The target is a phytochrome chromophore attachment site domain-containing protein from Cyanobacteriota.

Target sequence: MSDSGLEKLLQRLTNSLTEDLLVQSVTDNIRNQLKVDRVVLYYFYRHWEGRVTFESLSAKKYSIWGSTGPDDCFNGEYAALYQNGRVSAIANIETAPIADCHRDFLREMEVKANLVVPVLPTSGLWGLLVAHHCQNSVDWSKSQITMMQAGANTLARSEIIAGS

Starting binder sequence: SEEEKEEKLEELSKQIDKYAADLKKDSKIMKKQNQKLQDKGGSMEELMALFEKQAKSLDKIRKAHGKVIDKLVKEILNL

Computed backbone of the complex, before any changes:
């Protein structure tokens, strides 16, 4: 193993320890502040293919750990929208003007209200920070959206995340 | 020598353990900070400041231990 390879491997391992702690703290804090059932991080390991890698839950039954997405209903055009800063705020999945297959995907996860913001380090769309409330609709306020964006921006600007 | 390399590898392992211990300590502080903000109903400004404070604290720990670990790795590779 080359000197450069060993040093880089150990840097990656040690960075992941702080990454996990930062993400967990941000998601826990946001979930408690929003008073919602689920705040998750979808990490993109390939273009527009991601997986839930971190969860903050009000109850264990709401876990969607390891879920992959986005569903087949979404195409690459959604990736471009989030790359450009799209925020998706769905107060009530049953009345929102969204495709039926997207609605069914959210229903399967017991979602009633959905708030999605992108995590955008300089390298591009790293992932999505997602809040779900599973018990009732939520009229997402500007302050709640800004709170999610603040969490996503903290992650995106952190040398811990930006180095991944 | 092989003995020198083994001693340095043991030291590297201890330094990784120290890093994990410092992170565990900081994690406990972060949980208390989060609970305190929740209890008082903190403002958006307070939340943003807390996130930045936590990111900086973790980054300081990562950089401090990374410097020591990198030095040890370099020493091992030169043996």
């Amino acid at each position: 193993m080359s000197d450069s390879g060993l040093e880089k491997l150990l840097q990656r391992l040690t960075n992941s320890l702080t990454e996990d702690l930062l993400v967990q703290s941000v998601t826990d804090n946001i979930r408690n502040q929003l008073k919602v059932d689920r705040v998750v991080l979808y990490y993109f390991y390939r273009h527009w293919e991601g997986r839930v890698t971190f969860e903050s839950l009000s109850a264990k039954k709401y876990s969607i750990w390891g879920s992959t997405g986005p569903d087949d209903c979404f195409n690459g055009e959604y990736a471009a929208l989030y790359q450009n800063g799209r925020v998706s705020a769905i107060a009530n999945i049953e009345t929102a003007p969204i495709a039926d297959c997207h609605r069914d995907f959210l229903r399967e996860m017991e979602v009633k209200a959905n708030l999605v913001v992108p995590v955008l380090p300089t390298s591009g769309l790293w992932g999505l920070l997602v809040a779900h409330h599973c018990q009732n609709s939520v009229d997402w306020s500007k302050s709640q959206i800004t709170m999610m964006q603040a969490g996503a921006n903290t992650l995106a600007r952190s040398e811990i995340i930006a180095g991944s | 020598s092989e003995e020198e390399k083994e001693e340095k590898l043991e030291e590297l392992s201890k330094q990784i353990d120290k890093y994990a211990a410092d992170l565990k300590k900081d994690s406990k502080i972060m949980k208390k900070q989060n609970q305190k903000l929740q209890d008082k109903g903190g403002s958006m400004e307070e939340l943003m400041a807390l996130f930045e404070k936590q990111a900086k604290s973790l980054d300081k720990i990562r950089k401090a231990h990374g410097k020591v670990i990198d030095k040890l790795v370099k020493e091992i590779l030169n043996l």

All the structures and binding effects described here are computed predictions, and none has been measured.

The binder with Met48→Glu is predicted to underperform the incumbent, which for now is the starting design. Met48, in the binder's second helix, rests against the target's Ala150. Glutamate still reaches that alanine, but nearby the binder's Phe51 loses contact with the target's Ile30. A charged group is probably a poorer partner for alanine's methyl group than methionine is, and Met48 stays.

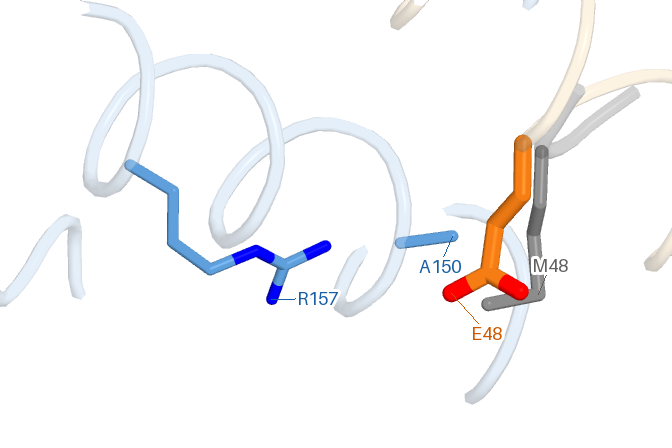
Met48→Glu beside the target's Ala150 and Arg157, with the old side chain in gray, the new one in orange and target residues in blue. Each close-up shows one of several predicted models, with close polar atoms joined by dashes; the text counts only contacts that most of the models share.

With Ala20→Glu and Ala55→Leu, predicted binding improves. In the first helix, Ala20 has no steady contact, whereas glutamate forms a salt bridge with the target's Arg12 and a hydrogen bond to its Ser16. In the second, Ala55 touches only the target's Leu22, while leucine also reaches Thr154, Arg157 and Ser158. The binder's Leu9, Leu12 and Ser13 gain contacts too, though its Tyr19 and Leu23 lose some. Charge pairing and fuller packing could both help, and this mutant cannot separate them. It becomes the incumbent.

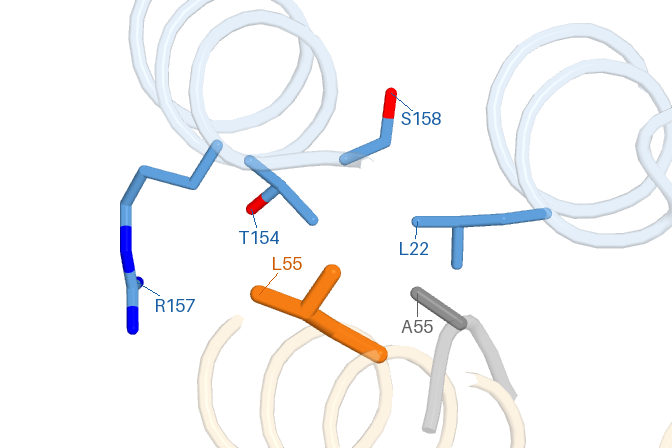
Ala55→Leu among the target's Leu22, Thr154, Arg157 and Ser158.

Next is the binder carrying Glu52→Ala and Ile69→Leu, which is predicted to fall far short of the incumbent. Both positions are in the second helix, where Glu52 forms a salt bridge with the target's Arg157 and Ile69 lies against its Leu13. Alanine cannot pair with a charge, and leucine branches differently from isoleucine. The mutant has no reliable docked structure to show which matters, and both changes are dropped.

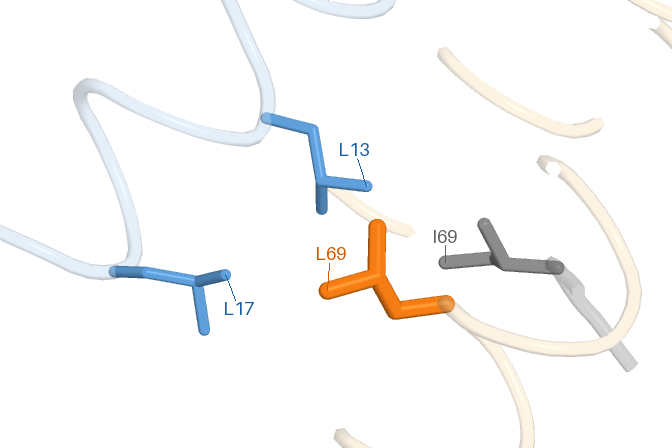
Ile69→Leu near the target's Leu13 and Leu17, with the mutant laid onto the incumbent's pose.

The pairing of Met44→Leu and Asp59→His is worth a look, because it sharply impairs predicted binding. In the incumbent's second helix, Met44 nestles against the target's Thr146 and Met147, and Asp59 only grazes its Glu159. Leucine may lack methionine's reach, or the histidine ring may fit badly. With no trustworthy pose for the mutant, these remain guesses, and neither change is kept.

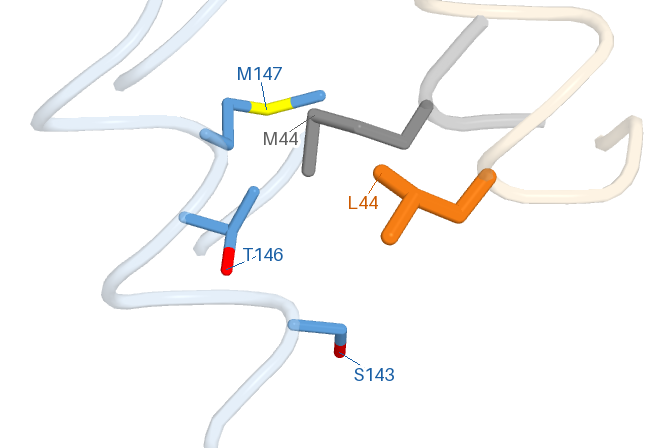
Met44→Leu beside the target's Ser143, Thr146 and Met147.

The binder with Glu52→Arg is expected to bind far less well than the incumbent. The salt bridge to the target's Arg157 disappears, the new arginine finds no steady partner, and the binder's Arg62 slips off the target's Glu159. Replacing an attraction with two neighboring positive charges is a likely cause. Because the change comes alone, it makes a good case for keeping an acid at position 52.

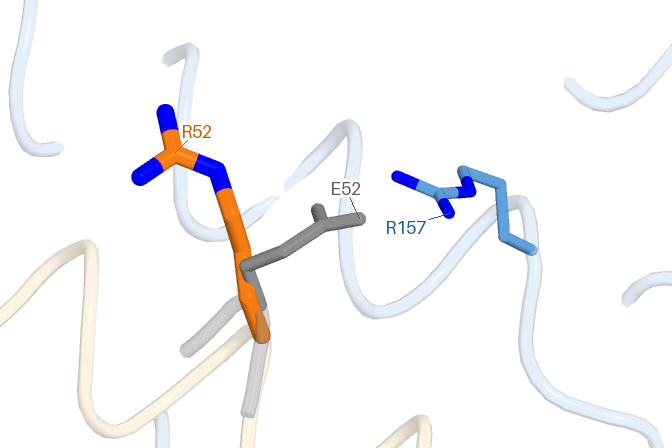
Glu52→Arg and the target's Arg157.

With Ile16→Glu and Asp17→Tyr, predicted binding weakens drastically. These neighbors in the first helix do different jobs: Ile16 fits against the target's Leu9, Arg12 and Leu13, while Asp17 forms a salt bridge with that same arginine. The mutant puts a charge beside two leucines and removes an existing ion pair. Either could be costly, but no dependable pose emerges to settle it, and the incumbent stands.

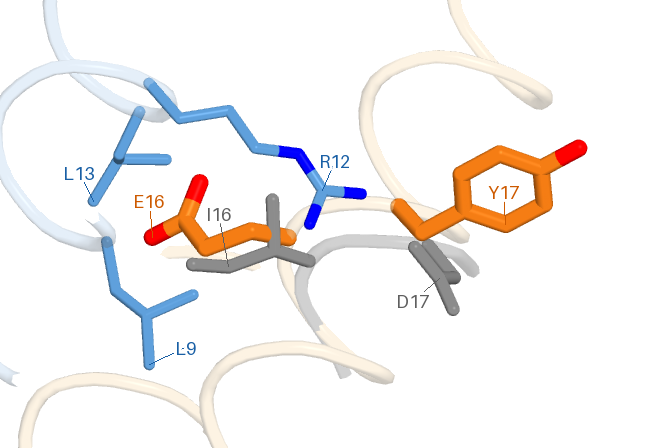
Ile16→Glu and Asp17→Tyr near the target's Leu9, Arg12 and Leu13, with the mutant laid onto the incumbent's pose.

Here is the binder carrying Gln15→Glu, which roughly matches the incumbent in predicted binding. Neither side chain makes lasting contact with the target from this spot in the first helix. The added charge seems to have nothing there to attract or repel, and Gln15 is retained.

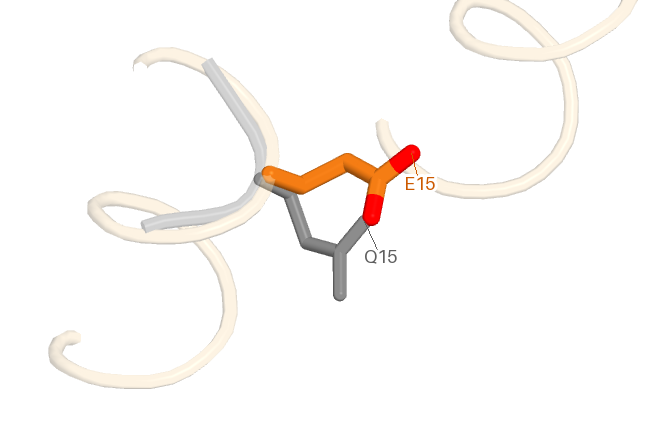
Gln15→Glu, with no target residue close enough to be drawn.

The combination of Ile16→Val and Gln54→Leu deserves a look, as it greatly impairs modelled binding. Valine offers one carbon less to the patch that Ile16 covers, formed by the target's Leu9, Arg12 and Leu13. In the second helix, leucine cannot reproduce Gln54's hydrogen bond to the target's Ser25. The mutant cannot be placed on the target with confidence, so the blame stays unassigned and both changes are discarded.

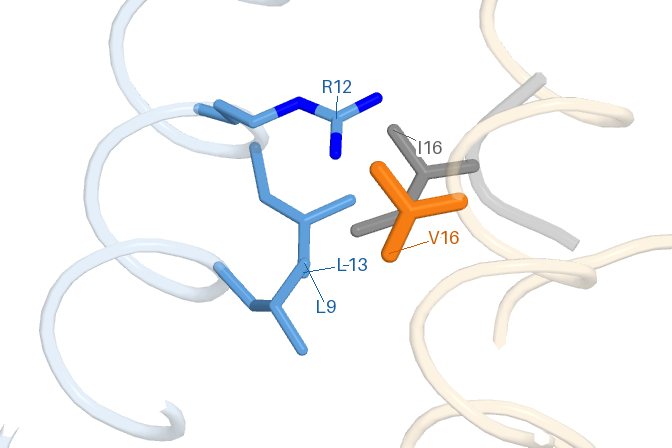
Ile16→Val beside the target's Leu9, Arg12 and Leu13.

The binder with Arg62→His is predicted to outbind the incumbent. From the second helix, both the old and the new side chain lean on the target's Glu159, so the contacts do not explain the gain. A compact ring may simply sit there more comfortably than a long, flexible arginine. This mutant takes over as the incumbent.

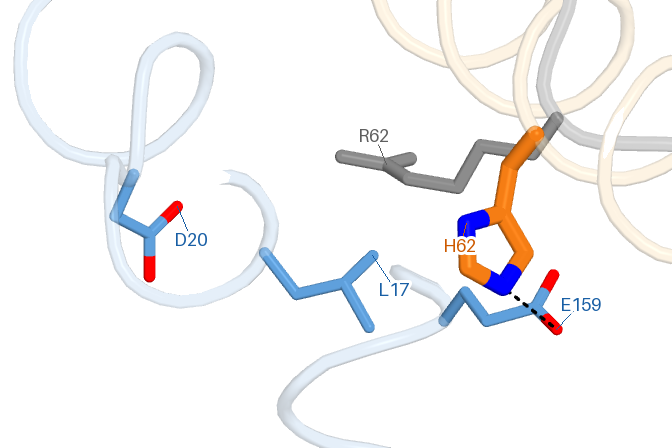
Arg62→His near the target's Leu17, Asp20 and Glu159.

With Asp26→Thr and Asp59→Asn, computed binding improves. Position 26, in the first helix, has no steady target contact before or after. Asp59, however, holds a negative charge close to the target's Glu159. Asparagine is similar in size but neutral, and its amide can donate hydrogen bonds. It bonds to the backbone of the target's Arg157 and Glu159 and packs against Ser158 and Glu159. The binder's Leu9 and Glu20 also gain contact with the target's Gly5 and Ser16, respectively. Trading repulsion for hydrogen bonds is an appealing explanation, though neither change is tested alone. Both enter the new incumbent.

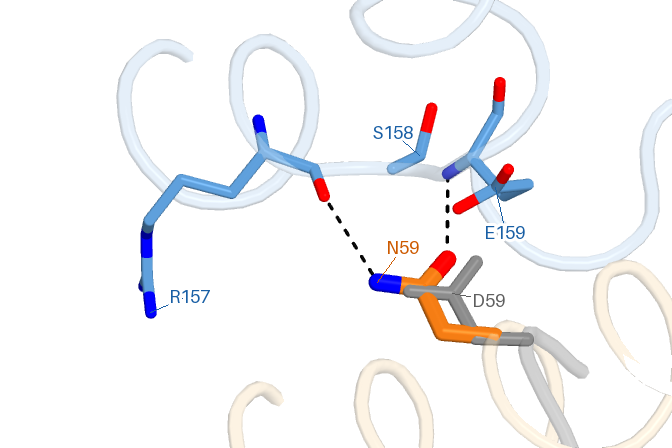
Asp59→Asn beside the target's Arg157, Ser158 and Glu159.

Now comes the binder carrying Leu37→Ala and Glu52→Ala, which trails the incumbent by a wide margin in predicted binding. Leu37, late in the first helix, merely brushes the target's Asn29, while Glu52 supplies the salt bridge to its Arg157. No credible pose is found. Losing that bridge fits the other results at position 52, but trimming Leu37 could hurt too, and neither alanine is kept.

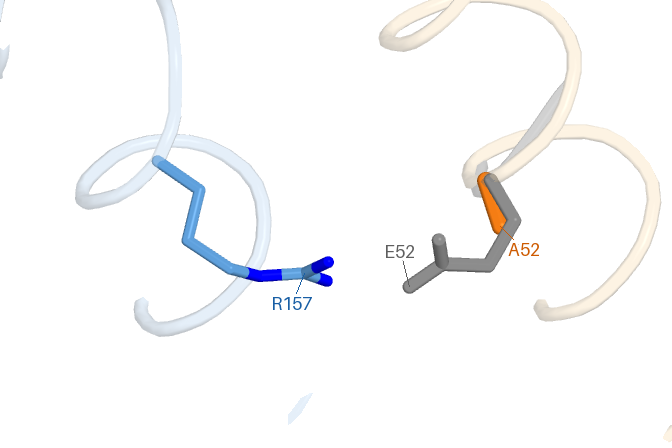
Glu52→Ala and the target's Arg157, with the mutant laid onto the incumbent's pose.

Gln54→Asn is worth a look, because it impairs predicted binding. Glutamine makes a hydrogen bond to the target's Ser25, whereas asparagine only skims Ser25 and Leu22. The binder's Leu9 also loses the target's Gly5. The same amide on a side chain one carbon shorter apparently cannot span the gap, so Gln54 stays.

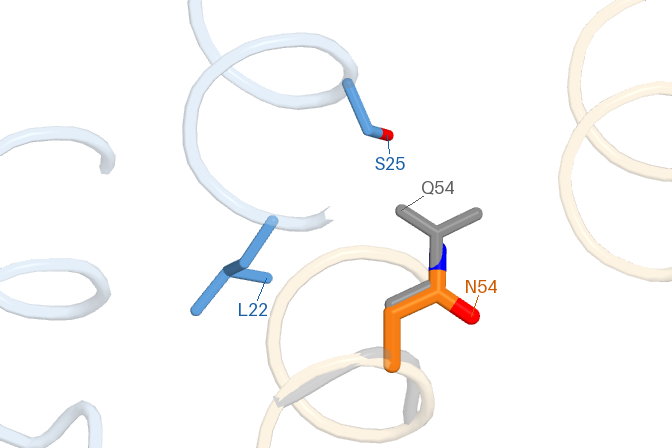
Gln54→Asn near the target's Leu22 and Ser25.

The binder with Leu55→Pro is predicted to underperform the incumbent badly. Of leucine's partners on the target, proline keeps Leu22 and gives up Thr154, Arg157 and Ser158. Contacts along the first helix rearrange as well, with the binder's Leu9 losing its hold on the target's Gly5 and Leu9. Proline lacks the backbone NH that a helix relies on, so distortion of the second helix may compound the lost packing. Leucine remains.

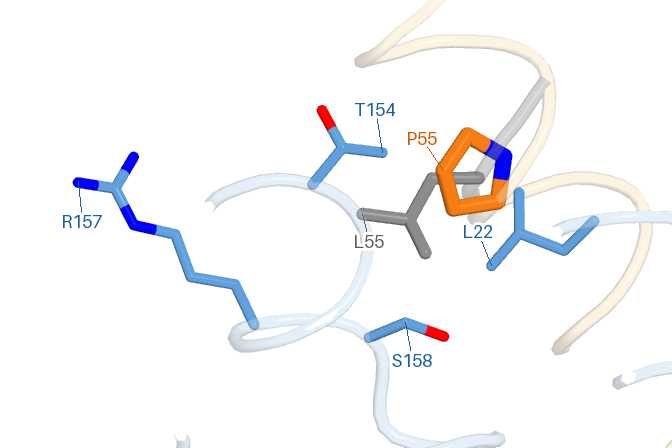
Leu55→Pro among the target's Leu22, Thr154, Arg157 and Ser158.

With Asn34→Leu and Gly42→Tyr, predicted binding weakens a great deal. Asn34, in the first helix, hydrogen-bonds to the target's Ser25 and Asn29, while leucine can only rest against Asn29. Gly42, in the loop between the helices, bonds through its backbone to the target's Gln33. Tyrosine also bonds to Gln33 and packs against it, but the binder's Leu23 loses the target's Leu21. The cost may lie in the missing polar bonds or in a loop that needs glycine's flexibility. Neither change is carried forward.

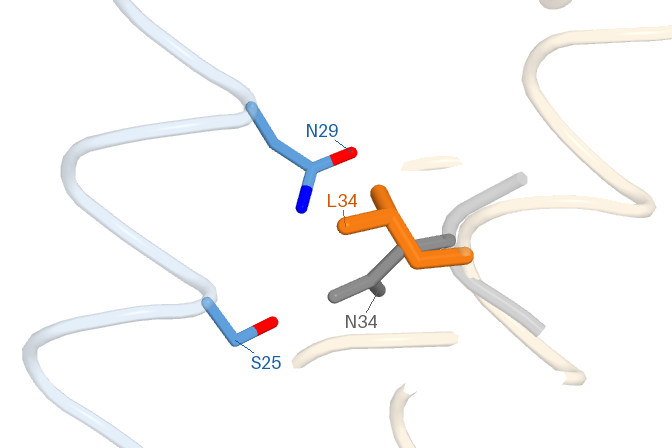
Asn34→Leu beside the target's Ser25 and Asn29.

Here is the binder carrying Leu50→Ile and His62→Phe, which is expected to bind less well than the incumbent. In the second helix, Leu50's faint contact with the target's Asn29 vanishes, while phenylalanine touches the target's Glu159 and Ile160 just as histidine does. The binder's Lys63 gains contact with Glu159, and its Glu20 loses some packing on the target's Ser16. These small shifts give no clear explanation, though a polar ring may suit the neighboring glutamate better. The incumbent is unchanged.

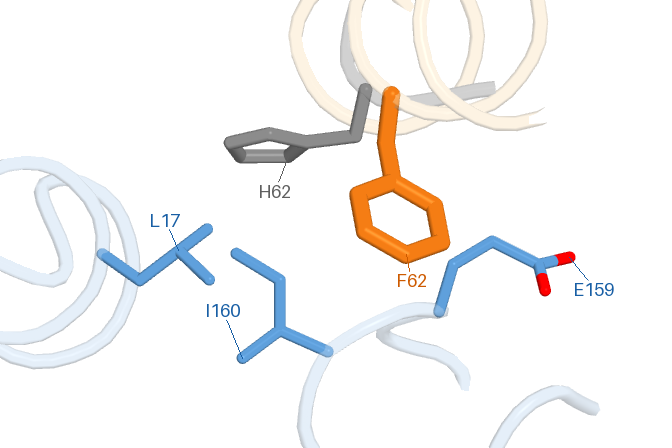
His62→Phe near the target's Leu17, Glu159 and Ile160.

The pairing of Gln38→Phe and Leu77→Ile is worth a look, because it leaves predicted binding about where it was. Near the end of the first helix, phenylalanine turns a glancing contact with the target's Asn32 into proper packing. At the end of the second, isoleucine only grazes the target's Met1 and Leu6, where leucine sits firmly on Leu6. The binder's Lys5 also picks up the target's Ser2. The effects may cancel or may all be small, and the incumbent stays.

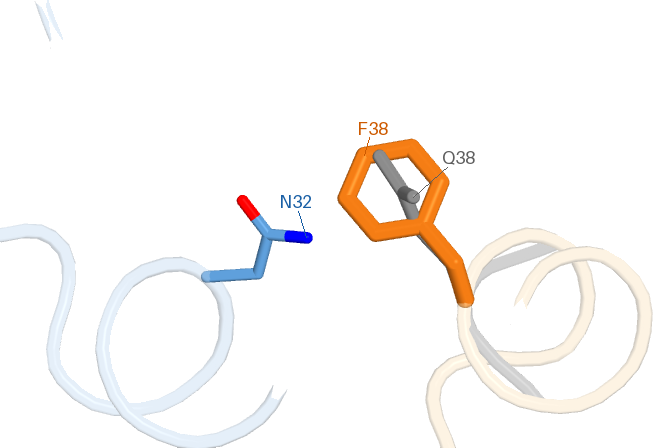
Gln38→Phe and the target's Asn32.

The binder with Lys5→Leu falls far below the incumbent in predicted binding. Neither residue holds a steady target contact from the start of the first helix, yet the mutant docks in a different pose. Local contacts cannot account for this. Perhaps swapping a charge for an oily side chain favors another arrangement, and Lys5 is kept.

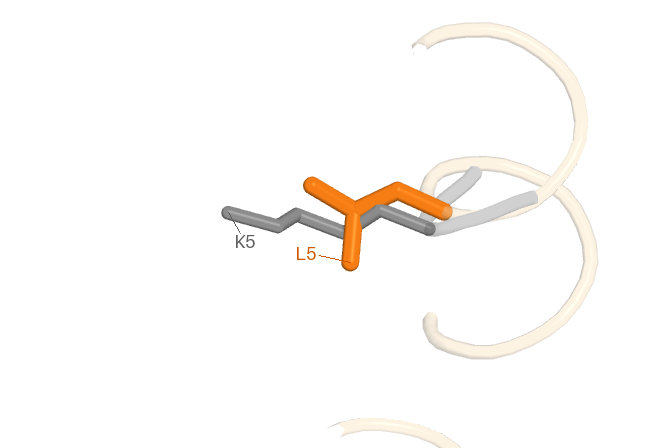
Lys5→Leu, with the incumbent laid onto the mutant's pose and no target residue close enough to be drawn.

With Leu9→Ala and Ile76→Thr, modelled binding weakens steeply. The binder's Leu9, in the first helix, covers the target's Gly5, Leu6 and Leu9, and Ile76, in the second, also presses on that Leu6. One change shrinks a hydrophobic side chain and the other makes one smaller and more polar, plausibly loosening a shared cluster. The mutant yields no convincing pose, their separate effects are unknown, and both are dropped.

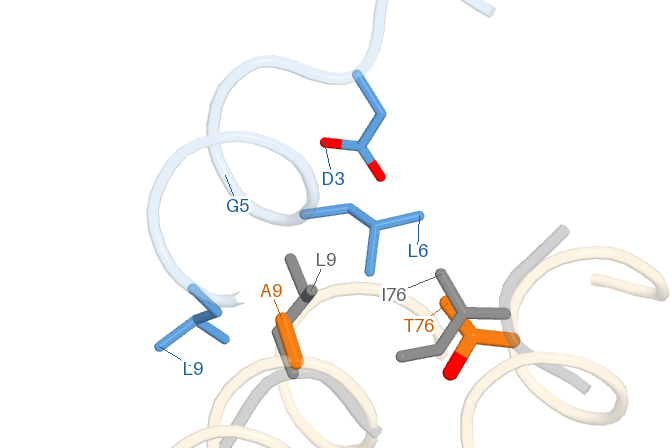
Leu9→Ala and Ile76→Thr near the target's Asp3, Gly5, Leu6 and Leu9, with the mutant laid onto the incumbent's pose.

The best design overall carries Ala20→Glu, Asp26→Thr, Ala55→Leu, Asp59→Asn and Arg62→His. It is predicted to bind far better than the starting design, with a confidently modelled interface.

Final binder sequence: SEEEKEEKLEELSKQIDKYEADLKKTSKIMKKQNQKLQDKGGSMEELMALFEKQLKSLNKIHKAHGKVIDKLVKEILNL

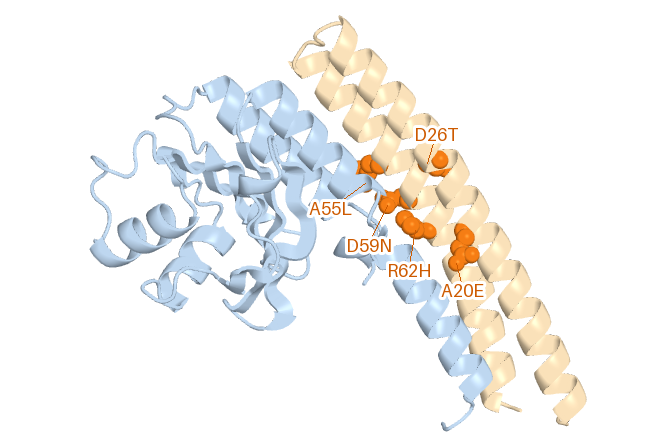
The whole final complex, with the target in pale blue, the binder in pale orange and the side chains that differ from the start as orange spheres.

For this target, the predictions favor a long hydrophobic face spread across both binder helices. At one end, the binder's Leu9, Ile16, Ile69, Ile76 and Leu77 cover the target's Leu6, Leu9 and Leu13. In the middle, the binder's Leu23, Met30, Leu55 and Leu58 meet the target's Leu21 and Leu22. Further along, the binder's Phe51 sits among the target's Val26, Asn29, Ile30, Gly151 and Thr154, and its Met44, Leu47 and Met48 cover the target's Met147 and Ala150. Several of these positions are changed only in pairs or not at all, so their individual weight is uncertain.

Around that face, the predictions favor well-matched polar groups: Glu52 opposite the target's Arg157, acids at 17 and 20 opposite its Arg12, and Gln54 and Asn34 within reach of its Ser25. Near the target's Glu159, they favor a neutral asparagine at 59 and histidine at 62. The clearest things to avoid, each seen in a single change, are an acid at 48, a positive charge at 52, a shorter amide at 54, proline at 55 and leucine at 5, where even a residue with no steady target contact alters the predicted pose.